Side-chain swaps in a nanobody against an Exiguobacterium cyclase/dehydrase

A glutamine on one strand of the target, an Exiguobacterium cyclase/dehydrase, lay where the starting nanobody's CDR1 and CDR3 loops converged. All structures were computer models, and effects on binding were predicted by evaluating those models, not measured. Numbering is sequential along each chain and follows no antibody scheme.

Target sequence: MRRFDVESTYDTTVDSLWDLLQDASLLTKLTKFPKVRLVGDGASVEGNEVKLFVGVGPVELPWNSAITVVGNQAFCDQGKRLPFPFKRFTHVHRVESRDGKAVMIDEVTFDSYVPNILVEYFVLRPMFQERTRAFQKTLNS

Starting nanobody: QVQLQESGGGLVQAGGSLRLSCAASGSLDDNDIMTWYRQAPGKQREWVATMAVAISTYYASSVEGRFTLSRDNAKNTVYLQMNSLKPEDTAVYYCNLATVDGKYWGQGTQVTVSS

Here is the predicted structure of the unmutated complex.
């Protein structure tokens, strides 16, 4: 098991960041990679299962998450079906206000079939960096 | 199928302490999420605290600093230690277990805090 956190800051309101974060269909439209296809309801609300297909070269692999609200503006993904190389993936999304700006805090614990540090730095952190770029482009004034 | 049993409720004076227990009938997975809610008469159910064992613990602002979650892995039990209790903490407290396959509720335990 490996744990890491990512924080990112947005020149917008917490409510605007929260609304964008709760809709997985926006992820498919805003980010350049990985390619993501949503199946069904993409709302990150209590009890929903968010079903994605993630592009890996010429193929798509499932990424299905059970959603639990864990705070006022926080939800957790529990990975139900995961693409190689992941064995386990648990991710809390939190938003809060700091000095008039919105901050997203991503708290991640995962395990993989390959060395976890390689997956963190070559897969997960690049994916979070791309999400940060896309969300900042959308939300910053 | 998982069954949950809350215990540890009761009557206590303001400023007192109680420890609630939520015991699961089977082994808890580290990816499971255990949440305490409370419901006062005539009010909506209110989120209190969450243990996402693989990540962290989270608390409502109204209880932060006064309530503490802990886990006993050998007993498959999560505890809510409630200190500095106030009359507004009076409610039925429910535990919920969220797994990848479903969500399970306990029956609730009454907490009454007198002035």
């Amino acid at each position: 098991m490996r744990r890491f956190d990512v924080e990112s800051t947005y020149d917008t309101t917490v409510d605007s960041l929260w609304d964008l974060l709760q809709d997985a269909s926006l992820l498919t439209k805003l980010t350049k990679f990985p390619k993501v296809r949503l199946v069904g309801d993409g709302a990150s609300v209590e009890g929903n299962e968010v079903k994605l297909f993630v592009g890996v070269g010429p193929v798509e692999l499932p990424w299905n998450s059970a959603i639990t609200v864990v705070g006022n503006q926080a939800f957790c993904d529990q990975g139900k079906r995961l693409p190689f190389p992941f064995k386990r993936f648990t991710h809390v999304h939190r938003v809060e206000s700091r000095d008039g700006k919105a901050v997203m805090i991503d708290e991640v614990t995962f395990d993989s079939y390959v060395p976890n540090i390689l997956v963190e730095y070559f897969v997960l952190r690049p994916m979070f960096q791309e999400r940060t770029r896309a969300f900042q482009k959308t939300l910053n004034s | 199928q998982v069954q949950l049993q809350e215990s540890g409720g009761g009557l206590v004076q303001a400023g007192g302490s109680l420890r609630l227990s939520c015991a699961a009938s089977g082994s808890l997975d580290d990816n499971d999420i255990m949440t305490w809610y409370r419901q006062a008469p005539g009010k909506q159910r209110e989120w209190v605290a969450t243990m996402a064992v693989a990540i962290s613990t989270y608390y409502a602002s109204s209880v932060e600093g006064r309530f503490t979650l802990s886990r006993d892995n050998a007993k498959n039990t999560v505890y809510l230690q409630m200190n500095s209790l106030k009359p507004e903490d009076t409610a039925v407290y429910y535990c919920n277990l969220a797994t990848v396959d479903g969500k399970y509720w306990g029956q609730g335990t009454q907490v009454t805090v007198s002035s």

That glutamine, target Q78, met binder N31, I33, A98 and V100. CDR2 lay against target T90, V92, E107 and T109, and framework W47 covered target V70 and G71. Binder D29 and K103 formed salt bridges with target R88 and E46, respectively. Each design was built on and compared with the incumbent, the best sequence so far.

1. N31→F/K103→R, in CDR1 and CDR3, was predicted to boost binding and became the incumbent. Binder N31 had hydrogen-bonded to target T90. The phenylalanine instead packed against target M1, R88, F89, T109 and F110, keeping the backbone hydrogen bond to Q78. Binder R103 preserved the links to target E46 and T68 and added a hydrogen bond to the I67 backbone. Either swap could have contributed.

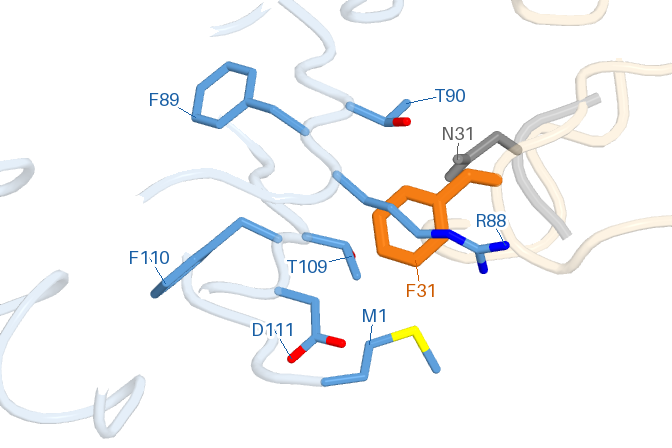
N31→F, with the old side chain gray, the new one orange, and target residues including M1, R88, F89 and F110 blue. Here and below, any dashes link polar atoms that lie close in one sampled model; the discussion ignores those that don't recur across predictions.

2. With I33→F/R103→G, in CDR1 and CDR3, predicted binding was sharply reduced, and no reliable pose emerged. Binder I33 had fitted against target T68, C76 and Q78, where a ring may have been too bulky. Glycine also lacked the side chain that had reached target E46, I67 and T68.

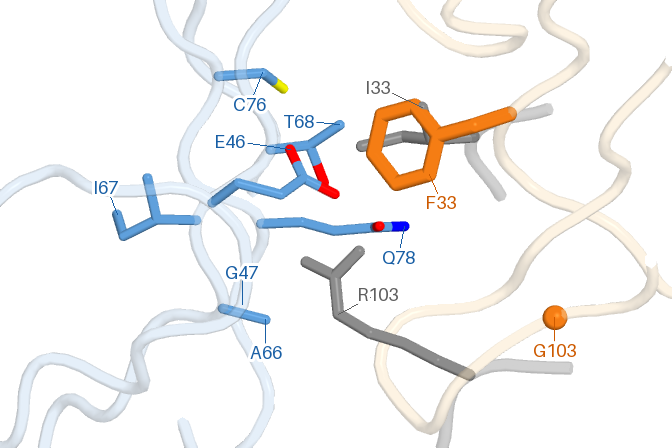
I33→F/R103→G beside target E46, I67, T68, C76 and Q78.

3. The CDR1 pair F31→I/D32→S made the modelled interface deteriorate markedly. Isoleucine touched target T90 and kept the Q78 backbone bond but lost the ring's broad packing, while binder A54 left target T109. Position 32 only grazed target Q78 before and after, making the missing ring the likelier cause.

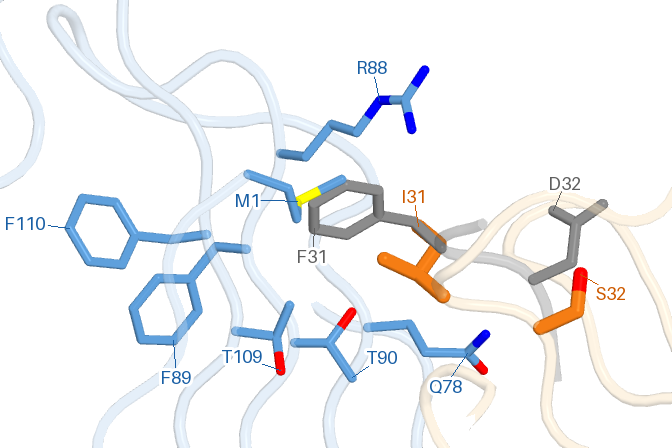
F31→I/D32→S among target M1, Q78, R88, T90 and F110.

4. A54→S/I55→Q, both in CDR2, was predicted to diminish binding greatly. Serine hydrogen-bonded to target R3 in place of alanine's packing and backbone bond at T109. Glutamine held none of isoleucine's contacts with target T90, H91, V92 and E107. This stretch of the sheet appeared to favor nonpolar side chains.

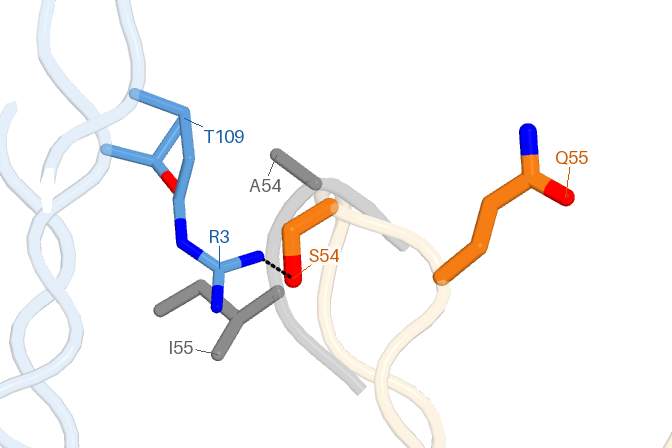
A54→S/I55→Q near target R3 and T109, with the old binder laid onto the new pose.

5. Predicted binding fell steeply for D29→T/I55→F, in CDR1 and CDR2. Uncharged threonine gave up the salt bridge to target R88. Binder F55 found no stable contact, and A54 lost target T109. Hydrophobicity alone therefore seemed insufficient at position 55, although the lost charge pair may also have mattered.

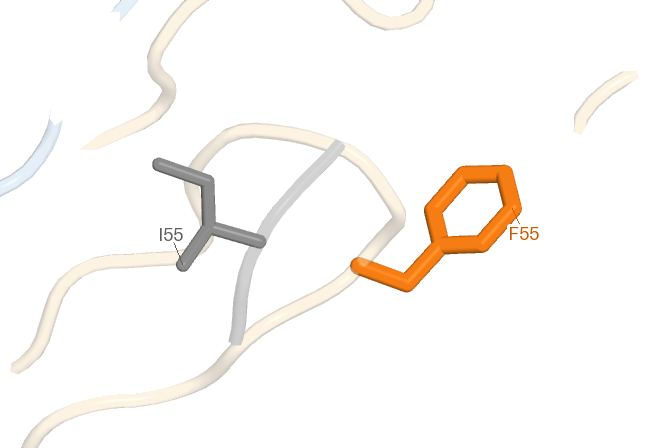
I55→F, with the old binder laid onto the new pose and no target residue near enough to draw.

6. After A54→D/T99→N, in CDR2 and CDR3, the modelled interface deteriorated severely, leaving no dependable pose. Binder A54 had sat against target T109, where a carboxylate would probably be costly to bury. Binder T99 had only brushed target Q78, so its replacement was the weaker suspect.

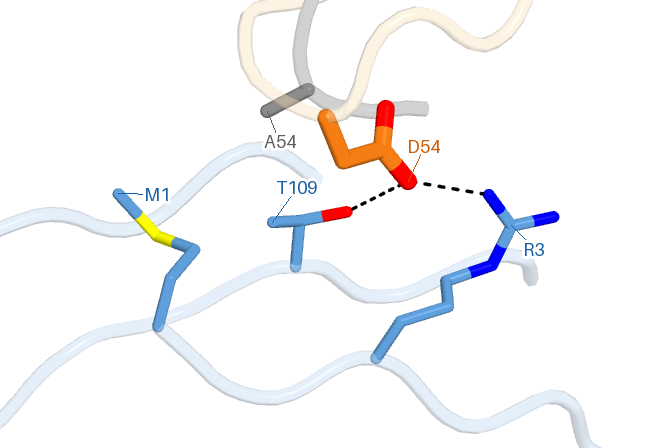
A54→D near target M1, R3 and T109.

7. F31→Y/D32→S, in CDR1, left predicted binding essentially unchanged, and the incumbent stayed. Tyrosine reproduced the phenylalanine's packing and added a hydrogen bond to the target D111 backbone, without net benefit. Binder S32 remained peripheral. Its apparent tolerance here further implicated F31→I in design 3.

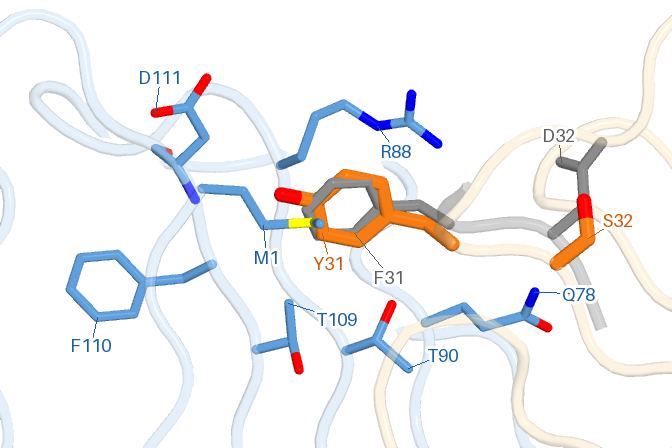
F31→Y/D32→S beside target M1, R88, F110 and D111.

8. For F31→I/Y58→S, in CDR1 and CDR2, predicted binding was strongly reduced. Isoleucine packed against target R88 and T90 but did not reach M1, F89, T109 or F110. Binder Y58 had covered target V70 and V92 and hydrogen-bonded to E107, whereas the short serine scarcely reached V70. Both losses of aromatic surface plausibly counted.

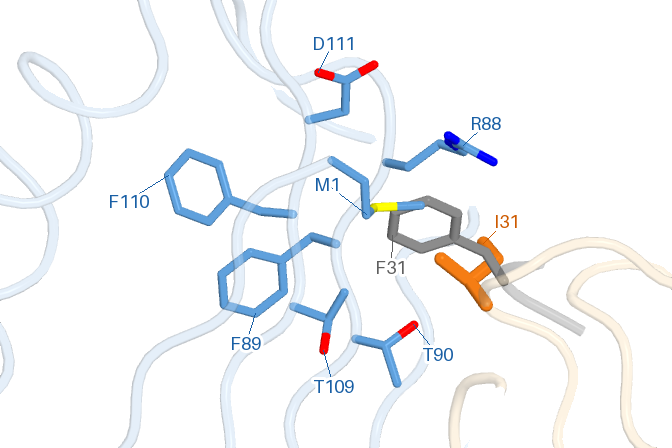
F31→I among target M1, R88, F89, T90 and F110.

9. F31→L/D32→G, within CDR1, was predicted to diminish binding substantially. Leucine retained target M1, R88 and T109 but missed F89 and F110, and binder A54 again lost target T109. An aliphatic side chain seemed an incomplete substitute for a flat ring, though glycine, still marginal to target Q78, may also have loosened the loop.

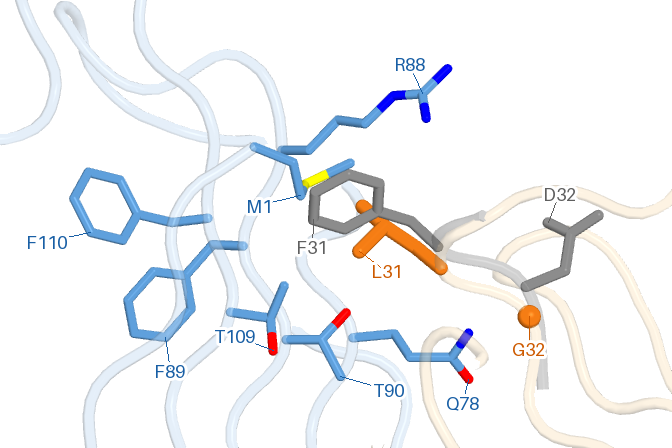
F31→L/D32→G beside target M1, R88, F89, T109 and F110.

10. With V53→I/V100→P, in CDR2 and CDR3, the modelled interface improved, giving a new incumbent. Position 53 had no lasting target contact in either form. Binder V100 had packed against target K80, while proline covered Q78 as well and may have stiffened CDR3. Binder F31 also gained target T90. The contacts pointed toward proline, but the swaps were not tested apart.

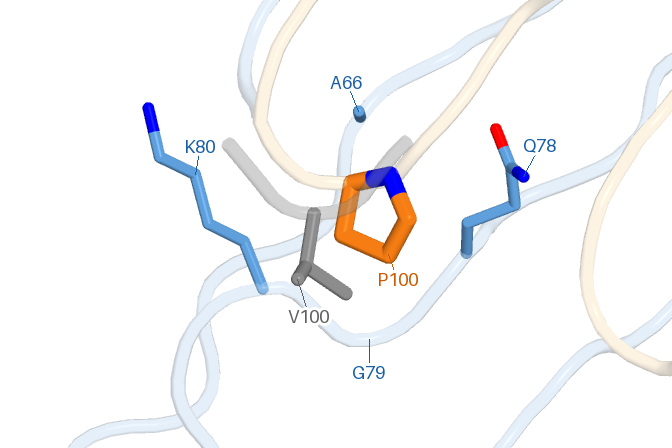
V100→P against target Q78, G79 and K80.

11. T35→D/T99→H, in CDR1 and CDR3, reduced predicted binding by a wide margin. Aspartate lost threonine's faint contact with target T68, and histidine remained at the fringe of Q78. The pose shifted: binder D32 replaced D29 in the salt bridge to target R88, and binder D30 and F31 left target M1. The swapped residues' slight contacts did not explain this movement.

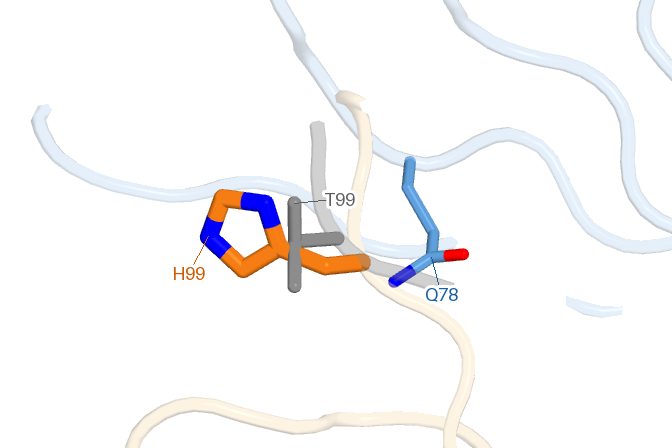
T99→H near target Q78.

12. Under F31→Y/A54→D, in CDR1 and CDR2, the modelled interface deteriorated sharply. Tyrosine kept much of the ring's packing and bonded to the target D111 backbone. Aspartate lost alanine's hold on target T109, and neighboring binder I55 lost target T90, H91 and V92. Since tyrosine had been tolerated in design 7, aspartate was the probable cause, consistent with design 6.

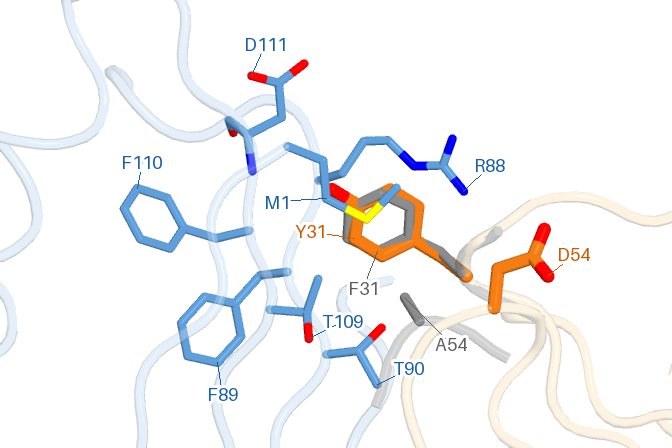
F31→Y/A54→D near target M1, R88, T109, F110 and D111.

13. F31→P/R103→T, in CDR1 and CDR3, was predicted to diminish binding severely, and the model settled on no clear pose. Proline removed the ring that had spanned target M1, R88 and F110 and may have distorted the backbone near Q78. Threonine was too short and lacked the charge to replace arginine at target E46.

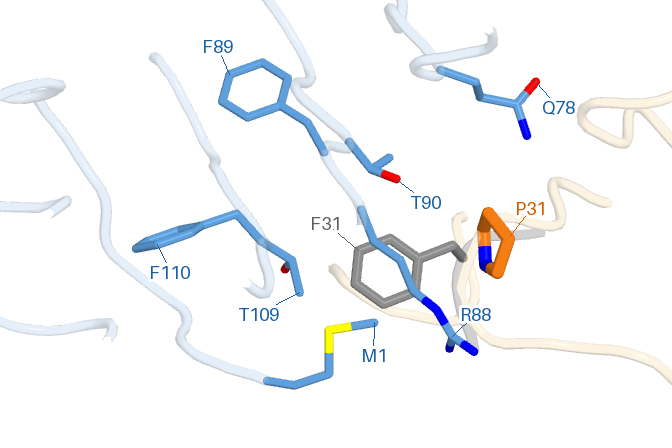
F31→P among target M1, Q78, R88 and F110.

14. Predicted binding was likewise much reduced by F31→S/T50→Y, in CDR1 and CDR2, again without a trustworthy pose. Serine offered little surface to the target patch that binder F31 had covered. Binder T50 had rested on target V70, where tyrosine may have crowded the interface.

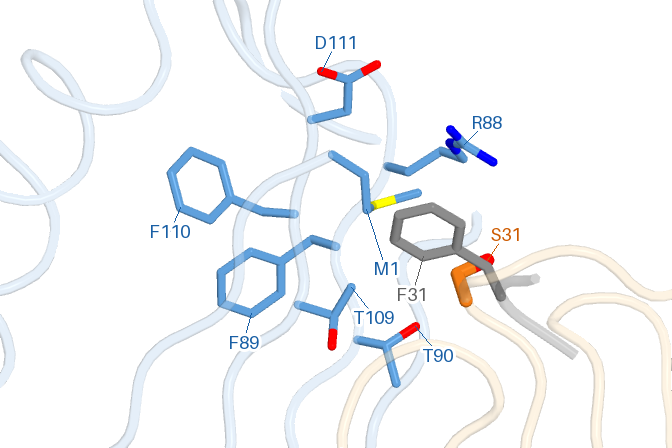
F31→S beside target M1, R88, F89 and F110.

15. A52→V/T99→R, in CDR2 and CDR3, improved predicted binding and was carried forward. Alanine had hardly reached target V92, whereas valine packed against both C76 and V92, apparently filling a small hydrophobic gap. Binder I55 also picked up target R3 and V108. Arginine, like threonine, only skimmed target Q78, so the contacts favored valine as the explanation without proving it.

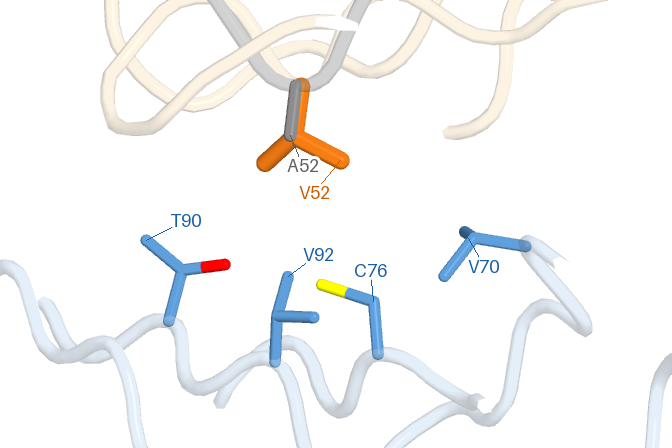
A52→V near target V70, C76, T90 and V92.

16. With D32→L/P100→G, in CDR1 and CDR3, the modelled interface deteriorated greatly and no convincing pose remained. Glycine removed proline's packing against target Q78, G79 and K80 and probably made the loop more flexible. Binder D32 had barely met target Q78, so the contacts said little about leucine's part.

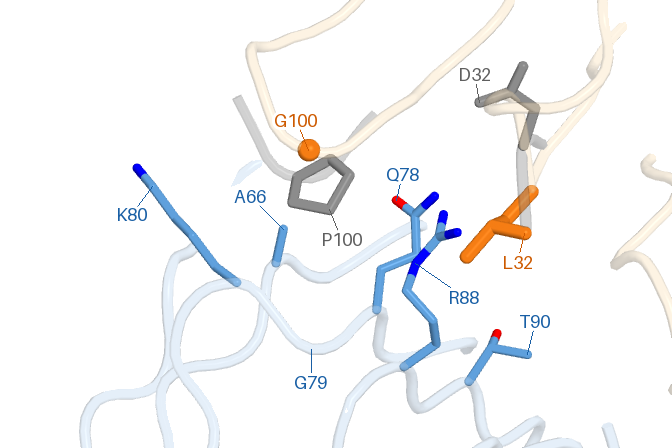
D32→L/P100→G near target Q78, G79, K80 and R88, with the variant laid onto the earlier design's pose.

Design 15 was the best overall, carrying N31→F/A52→V/V53→I/T99→R/V100→P/K103→R. Its interface was modelled with confidence, and its predicted binding was greatly improved over the start.

Final nanobody: QVQLQESGGGLVQAGGSLRLSCAASGSLDDFDIMTWYRQAPGKQREWVATMVIAISTYYASSVEGRFTLSRDNAKNTVYLQMNSLKPEDTAVYYCNLARPDGRYWGQGTQVTVSS

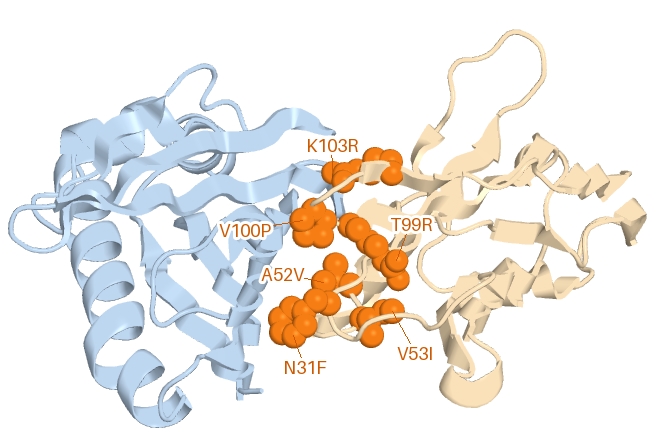
The final complex, with the target pale blue, the binder pale orange and side chains differing from the start as orange spheres.

The predictions favored close-fitting nonpolar side chains across the target's sheet, with charge pairs at the edges, although the paired swaps left individual contributions uncertain. Binder position 31 did best with an aromatic ring, phenylalanine or tyrosine, over target M1, R88, F89, T109 and F110. In CDR2, the preferred set was valine at 52 against target C76 and V92, alanine at 54 against T109, isoleucine at 55 across T90 to V92, and tyrosine at 58 reaching E107. Binder I33 and P100 flanked target Q78, and binder W47 and T50 covered target V70. Binder D29 and R103 supplied the charges opposite target R88 and E46.

The models disfavored designs with non-aromatic replacements for binder F31, polar or acidic residues at 54, glutamine or phenylalanine at 55, or large rings at 33 or 50. The same held for those with aspartate at 35, a lost charge at 29 or 103, or a truncated side chain at 58 or 100.